Mutating a minibinder against a fungal glutaredoxin domain

The target, a glutaredoxin domain-containing protein from leotiomyceta: MFILRRLFQTAALPEAMAAAKTKAQQIIDENGVAVFSKSYCPYCNATKRLLDSVGAKYYVLELDQVSDGSEIQSALEEMTGQRTVPNVFINRKHIGGNSDVQARKDDLKDLLAEAGAI

The starting binder, 79 residues long: GLSAAEIEEFIVFAREPLDTFDADPEGYAKLDAAAEVFRANPGKSEREVLRLVSERLGDADMTGFIRHEYREFRRALAQ

Predicted structure:
Amino acid sequence: MFILRRLFQTAALPEAMAAAKTKAQQIIDENGVAVFSKSYCPYCNATKRLLDSVGAKYYVLELDQVSDGSEIQSALEEMTGQRTVPNVFINRKHIGGNSDVQARKDDLKDLLAEAGAI
Amino acid sequence: GLSAAEIEEFIVFAREPLDTFDADPEGYAKLDAAAEVFRANPGKSEREVLRLVSERLGDADMTGFIRHEYREFRRALAQ
């Protein structure tokens, strides 16, 4: 028992990061819109309000409310170069943060329709 | 409430996570405005100082962020 837990703990840092990357990619792949968020972040709220205003379906993962949130945030940085929240994906494409989503207001509905989110 | 010295530590503490958000200059300006409220009100209770921050900012999201950071900072002080 203890030997197995120690072996997994010693090997688990690379496996924990690989698991976080797989989970992040699965969320991105399975949802037309994925928003990686923190529940107390004003800019995450702004993104959610914009998406709500156009009637979008979106999945939110609140990184501050899940035990693997820091690993997922690090995996997203490795995958995209962005560590900040919100971290937004539409149709599996990395859109960016709140400023990037707001800058795309003019074609947002077209992006969302293509993603099946409206 | 926070002493004057603790308020200066809190302002530094609260700025760090703002750097981890996709924040604009207005967000940083609002943190500065909240800092002025805290500095003017040493020793005030959490309830009273956050009410004053809310009145000053007129921004429920930013006030909520500051409340979250205030509670985290108080928890850290209690250690």

The site centres on the target's Tyr40, Cys41, Pro42 and Tyr43. A binder loop lays Phe21 against these residues and Val85 of the target, while the binder's fourth helix sits alongside with Asp61, Phe65 and His68. Every structure and binding effect described here is a computational prediction, not a measurement. Each candidate mutates the current lead, initially the starting binder.

Candidate 1 is T20V+H68I. Binder Thr20 grazes the target's Thr84 and Val85, and binder His68 rests on target Tyr40. How does the pair rate for binding?

Result: Very harmful, most likely. No reliable pose emerges. Both mutations exchange a polar side chain for a branched hydrocarbon, and either could be responsible.

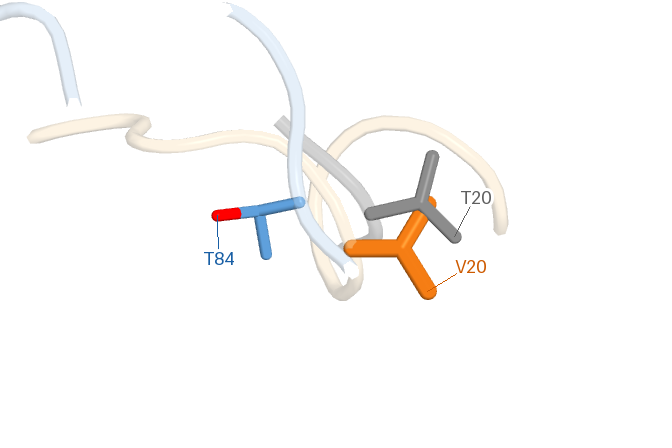
T20V overlaid on the earlier pose near target Thr84, with the old side chain gray, the new one orange and target residues blue. Here and below, any dashes link polar atoms that lie close in one sampled model; the text goes by what most predictions agree on, which may be fewer bonds.

Candidate 2 is D22N+D61W. Binder Asp22 hydrogen-bonds to the target's Val85, Asn98 and Ser99. Binder Asp61 touches target Pro42, hydrogen-bonds to Asn45 and forms a salt bridge with Arg49. Can this variant out-bind the current lead?

Result: No, it is predicted to fall far short, with no dependable pose. Tryptophan cannot pair with arginine as a carboxylate does, a plausible cost, though D22N may contribute.

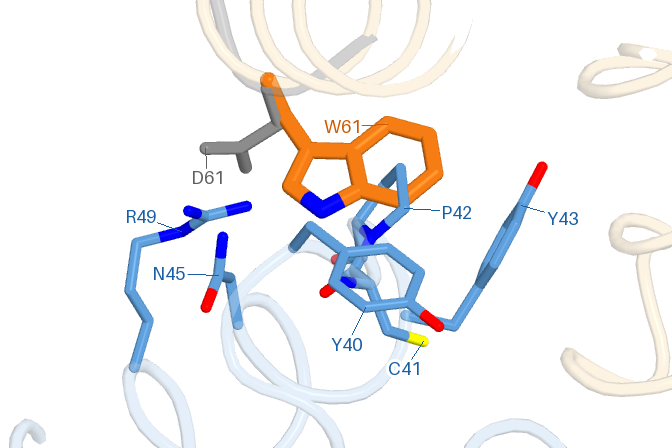
D61W overlaid on the earlier pose near target Pro42, Asn45 and Arg49.

Candidate 3 is D22N+A23F. Binder Asp22 has the same hydrogen bonds, and binder Ala23 lies against target Tyr43. Would this be a gain or a loss?

Result: A large predicted loss, leaving the pose uncertain. Phenylalanine may be too bulky for alanine's place, but the two mutations cannot be separated.

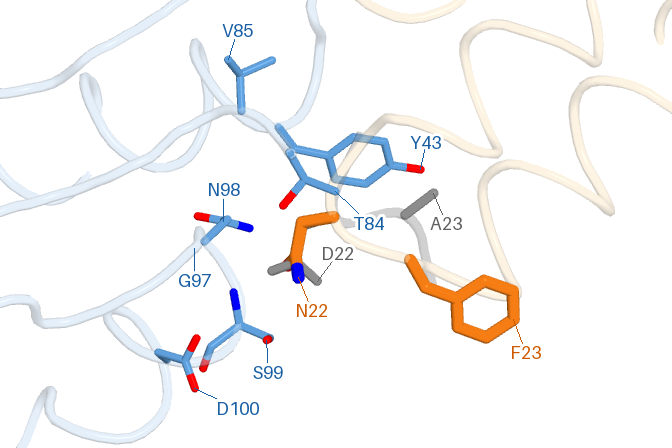
D22N+A23F overlaid on the earlier pose near target Tyr43, Val85, Asn98 and Ser99.

Candidate 4 is P17E+D22K. Binder Pro17, in the first helix, has no lasting target contact, while Asp22 bonds to the target's Val85, Asn98 and Ser99. How do these mutations rate?

Result: Highly beneficial, most likely, and this becomes the current lead. Glu17 forms salt bridges with the target's Arg6 and Lys38 and hydrogen-bonds to its Tyr40. Lys22 merely leans on target Thr84, while binder Asp24 now engages target Tyr43. An acid reaching a basic patch plausibly explains the gain, and removing proline may also steady the helix.

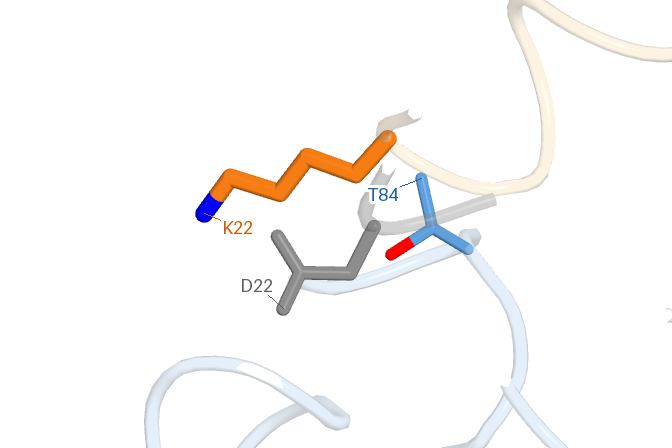
D22K near target Thr84, with the old binder overlaid on the new pose.

Candidate 5 is K22L+D61T. Binder Lys22 touches target Thr84, and Asp61 engages the target's Pro42, Asn45 and Arg49. Can the variant beat the current lead?

Result: No, its predicted binding is far weaker. Leu22 still touches Thr84, but Thr61 keeps only Pro42. The lost hydrogen bond and salt bridge are the likelier cause.

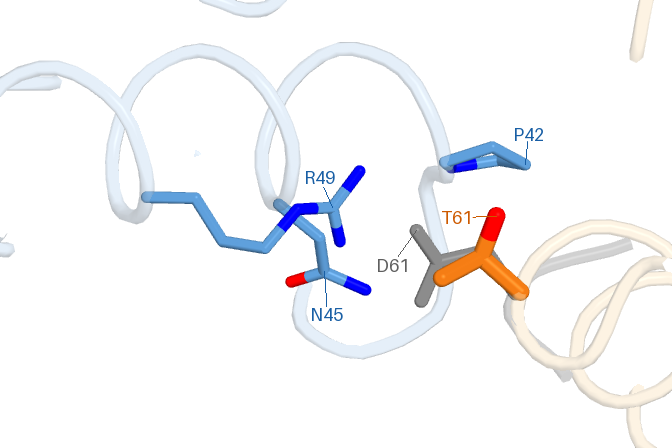
D61T beside target Pro42, Asn45 and Arg49.

Candidate 6 is K22D+R75K. Binder Lys22 leans on target Thr84, and binder Arg75 has no regular partner on the target. Would binding gain or lose?

Result: Neither, by prediction, so the current lead stays. Asp22 recovers its hydrogen bonds, binder Asp24 loses part of its hold on target Tyr43, and Lys75 stays clear. Since the earlier gain survives without Lys22, it probably comes from Glu17.

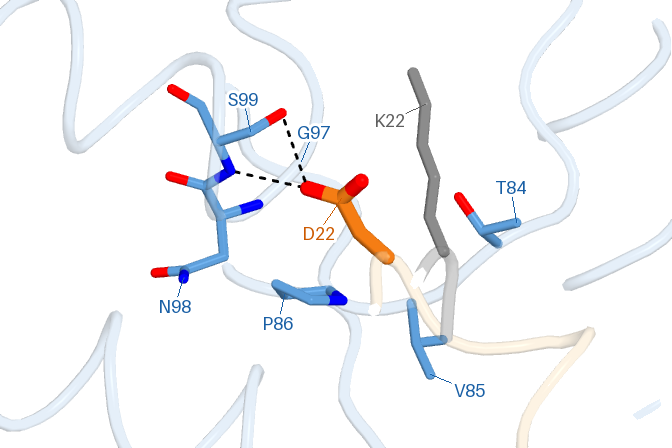
K22D beside target Thr84, Val85, Asn98 and Ser99.

Candidate 7 is F21I+D24Y. Binder Phe21 nestles among the target's Tyr40, Cys41, Pro42, Tyr43 and Val85, and binder Asp24 hydrogen-bonds to that Tyr43. How does this pair rate?

Result: Very harmful, most likely, with no convincing pose. Isoleucine may fill the hollow poorly compared with a flat ring, and Tyr24 adds bulk beside it.

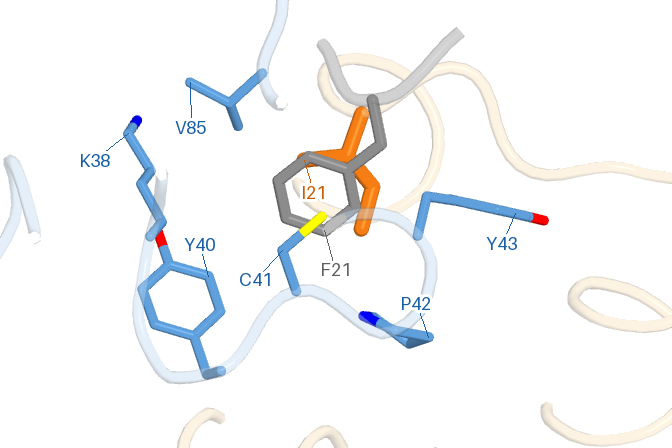
F21I among target Tyr40, Cys41, Pro42, Tyr43 and Val85.

Candidate 8 is E17W+D24Q+H68M+A76L. Binder Glu17 engages the target's Arg6, Lys38 and Tyr40. Binder Asp24 and His68 meet target Tyr43 and Tyr40 respectively, while Ala76 makes no consistent contact. Can this variant bind more tightly?

Result: No, it is expected to trail badly, and no pose is trustworthy. Losing the charge at 17 is one suspect among several.

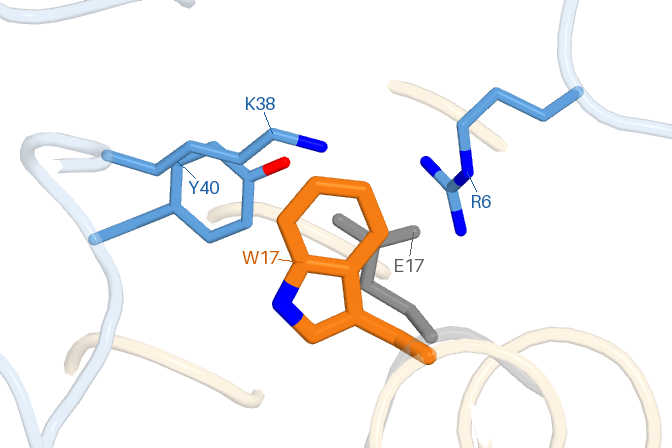
E17W overlaid on the earlier pose near target Arg6, Lys38 and Tyr40.

Candidate 9 is E17L+G27H+D61L+E69K. The binder's Glu17, Asp61 and Glu69 form salt bridges with the target's Arg6, Lys38 and Arg49 between them, and binder Gly27 brushes target Tyr43. Is this a gain or a loss?

Result: A large computed loss, without a settled pose. Removing acids and adding lysine probably suits these basic target residues poorly.

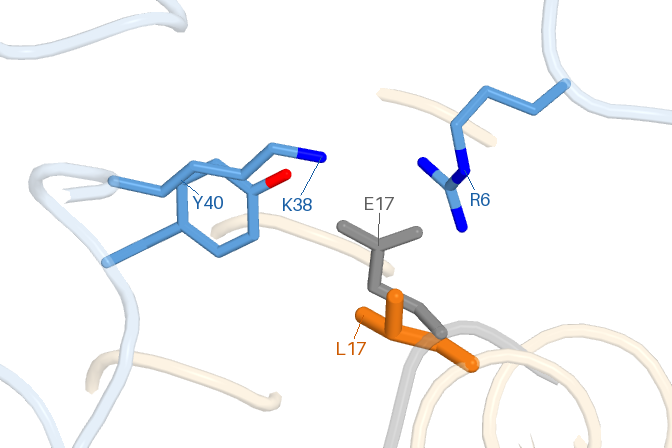
E17L overlaid on the earlier pose near target Arg6, Lys38 and Tyr40.

Candidate 10 is F21Y+D61E+E69L+A76T. Binder Phe21 fills the central hollow, Asp61 and Glu69 pair with target Arg49 and Arg6 respectively, and Ala76 has no stable contact. How does the set rate?

Result: Very harmful, most likely, and the pose is unresolved. F21Y and D61E look conservative, but an added hydroxyl or a longer acid could upset a close fit, and E69L removes a charge.

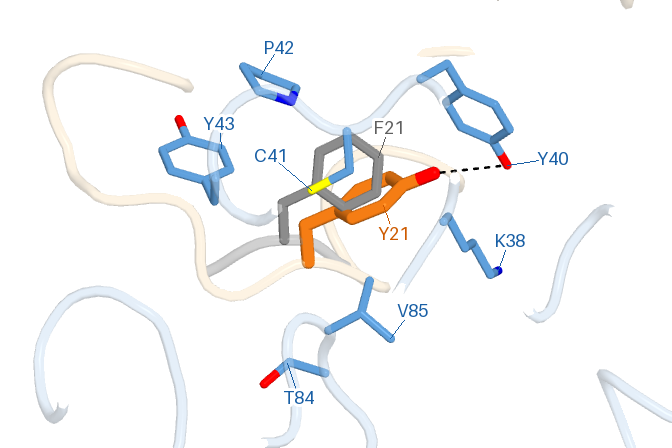
F21Y among target Tyr40, Cys41, Pro42, Tyr43 and Val85.

Candidate 11 is F13L+A23N+D61S+F65N. Binder Phe13 rests on target Arg6, Ala23 on target Tyr43, and Phe65 on target Tyr40 and Pro42, while Asp61 bonds to target Asn45 and Arg49. Can it overtake the current lead?

Result: No, it is predicted to fall far behind, with no credible pose. The fourth helix gives up both a charge and a packing ring, which may be too much.

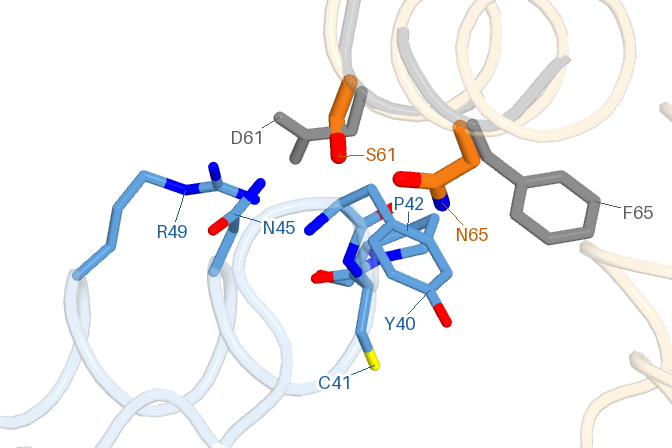
D61S+F65N overlaid on the earlier pose near target Tyr40, Pro42, Asn45 and Arg49.

Candidate 12 is E9D+F13L+L18V+F73G. Binder Phe13 touches target Arg6 and Leu18 skims target Tyr43, while Glu9 and Phe73 have no persistent target contact. Would this help or hurt?

Result: It hurts greatly in the prediction. None of the new residues holds the target, and binder Asp24 loosens on target Tyr43. Smaller side chains and a glycine within a helix may weaken the binder's own fold.

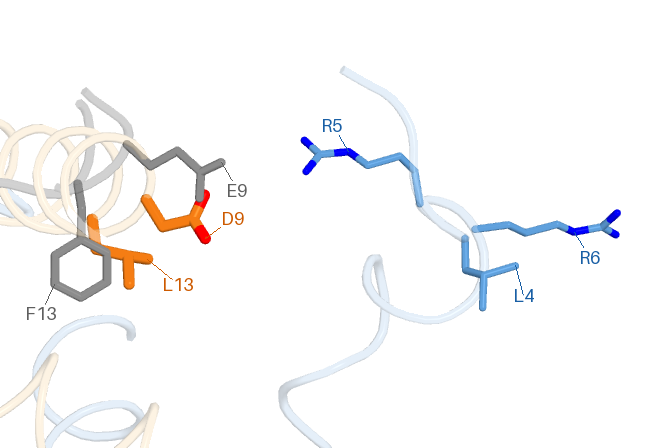
F13L+E9D near target Leu4, Arg5 and Arg6.

Candidate 13 is E17M+F21Y. Binder Glu17 holds the target's Arg6, Lys38 and Tyr40, and Phe21 occupies the hollow by target Cys41. How do these mutations rate?

Result: Very harmful, most likely. Tyr21 keeps the phenylalanine's neighbours, but Met17 loses hold of the target and binder Asp24 loosens on target Tyr43. This points toward the missing acid, without clearing the tyrosine.

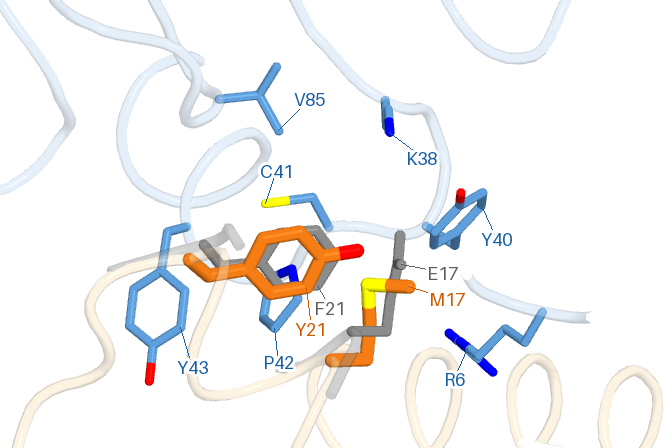
F21Y+E17M near target Arg6, Lys38, Tyr40 and Tyr43.

Candidate 14 is E9D+D24S+F65Y+L77M. Binder Asp24 engages target Tyr43 and Phe65 covers target Tyr40 and Pro42, while Glu9 and Leu77 lack lasting contacts. Can this variant out-bind the current lead?

Result: No, it is predicted to fall short. Tyr65 packs as before and Met77 grazes target Leu4, but Ser24 retains only a backbone hydrogen bond to Tyr43 and binder Asp61 packs less on target Asn45. New salt bridges from binder Glu17 and Glu69 to target Arg5 apparently do not compensate.

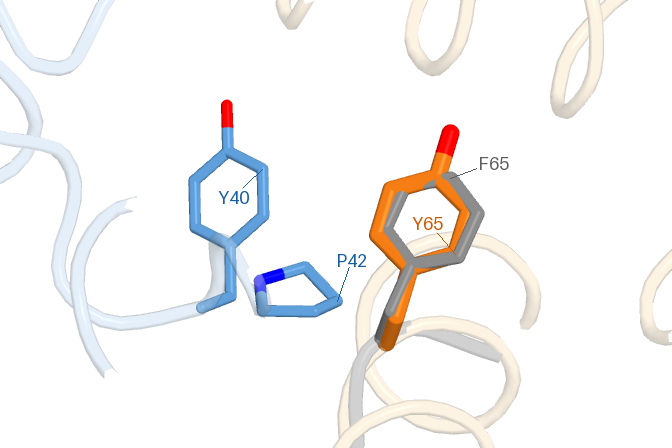
F65Y beside target Tyr40 and Pro42.

Candidate 15 is E17T+F21A. Binder Glu17 pairs with target Arg6 and Lys38, and Phe21 sits between target Tyr40 and Val85. Would this be a gain or a loss?

Result: A large predicted loss, with no reliable pose. Threonine is short and uncharged, and alanine presumably leaves the hollow empty.

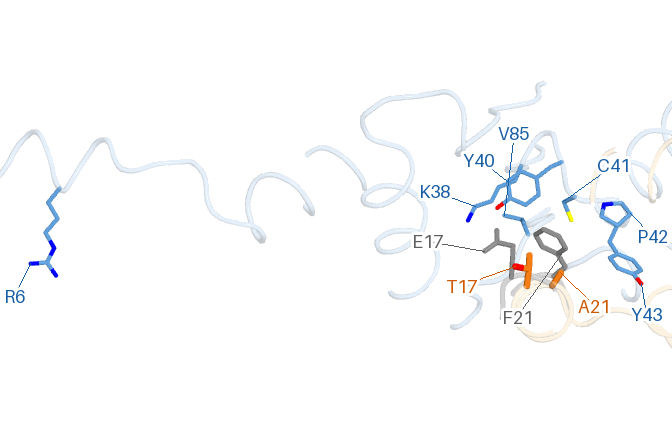
F21A+E17T near target Lys38, Tyr40, Tyr43 and Val85.

Candidate 16 is V12A+K22D+P25A+E26G. Binder Lys22 touches target Thr84, while Val12, Pro25 and Glu26 have no regular target contact. How does this combination rate?

Result: Beneficial, most likely, and it becomes the current lead. Asp22 again hydrogen-bonds to the target's Val85, Asn98 and Ser99, despite lying near the like charge of its Asp100. Binder Thr20 gains a hydrogen bond to target Lys38, while Asp24 keeps less of its hold on target Tyr43. K22D brought no gain alongside R75K, so the other mutations may help position the loop, though the contacts do not show how.

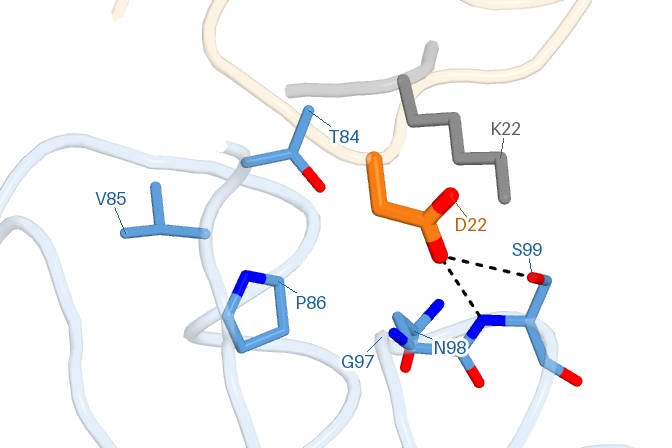
K22D beside target Val85, Gly97, Asn98 and Ser99.

Candidate 17 is D19E+M62F+E69Y+L77P. These binder positions only brush the target, at Thr84, Pro42, Tyr40 and Phe2 respectively. Can the variant beat the current lead?

Result: No, modelled binding is far weaker. Glu19 and Phe62 still only graze the target, and Tyr69 and Pro77 make no lasting contact. Hydrogen bonds from binder Asp24 to target Tyr43 and binder Asp61 to target Asn45 disappear, perhaps because proline distorts the fourth helix.

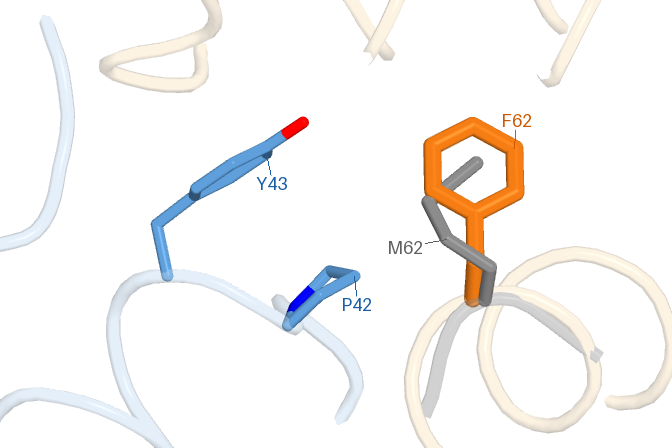
M62F beside target Pro42 and Tyr43.

Candidate 18 is E17W+F73I. Binder Glu17 bonds to target Lys38 and Tyr40, and in this lead Phe73 rests on target Phe2 and Leu4. Would binding gain or lose?

Result: A large predicted loss. Trp17 lies against target Arg5 and Tyr40 without the salt bridge or hydrogen bond, and Ile73 loses contact. Binder Thr20 and Asp24 also shed hydrogen bonds. Bulk seems a poor substitute for charge at 17, though F73I may share the blame.

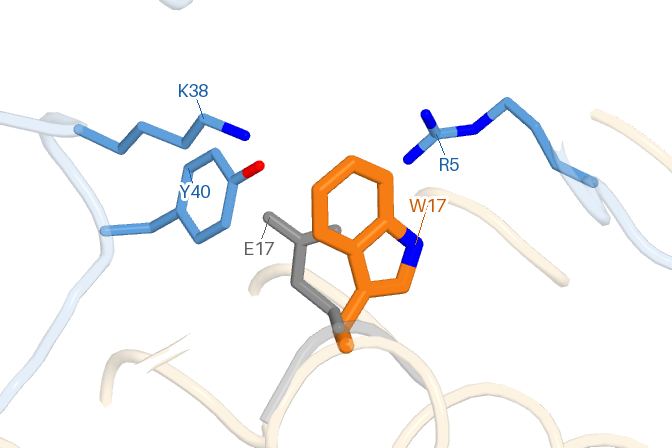
E17W beside target Arg5, Lys38 and Tyr40.

Candidate 19 is E17Q+D24E+D61A+A76L. Binder Glu17 and Asp61 pair with target Lys38 and Arg49 respectively, Asp24 hydrogen-bonds to target Tyr43, and Ala76 skims target Leu4. How does the set rate?

Result: Very harmful, most likely. Gln17 keeps the hydrogen bond to target Tyr40 but loses the salt bridge, and Ala61 touches only target Pro42. Glu24 meets Tyr43 without bonding, Leu76 grazes target Arg5, and binder Thr20 releases Lys38. The lost charge pairs are a likely cause.

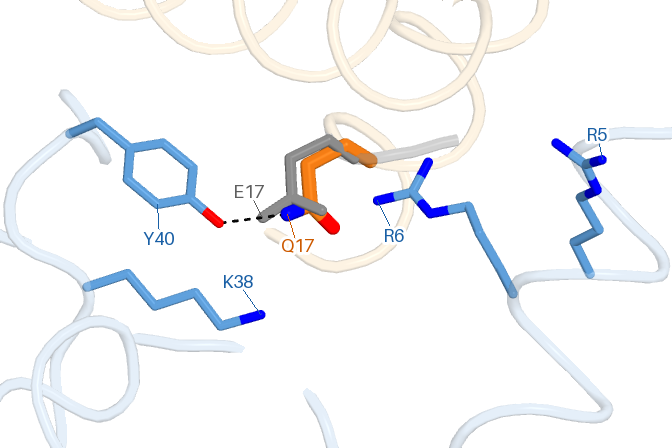
E17Q beside target Arg5, Arg6, Lys38 and Tyr40.

The best design overall is candidate 16, which carries V12A+P17E+P25A+E26G relative to the start and has far better predicted binding, with a confidently modelled interface.

Its sequence: GLSAAEIEEFIAFAREELDTFDADAGGYAKLDAAAEVFRANPGKSEREVLRLVSERLGDADMTGFIRHEYREFRRALAQ

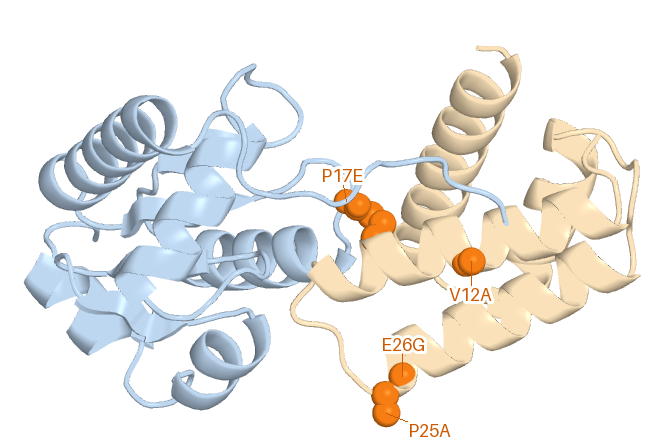
The final complex, with the target pale blue, the binder pale orange and side chains that differ from the start as orange spheres.

The predictions favor an aromatic centre flanked by acids. Binder Phe21 fills the hollow formed by the target's Tyr40 through Tyr43 and Val85, with Phe65 and His68 also covering Tyr40 and a small Ala23 against Tyr43. Glutamate at binder position 17, the best-supported improvement, reaches target Lys38 and Tyr40, while aspartate at 61 reaches target Asn45 and Arg49. Binder Thr20, Asp22 and Asp24 supply hydrogen bonds, although position 22 also accepts lysine. At the edge, binder Phe73 rests on target Phe2 and Leu4, and binder Glu16 pairs with target Arg5.

The predictions disfavor neutralizing 17 or 61, replacing Phe21, and putting glycine or proline into the fourth helix. Because every candidate combines mutations, these cautions reflect patterns across variants rather than isolated effects.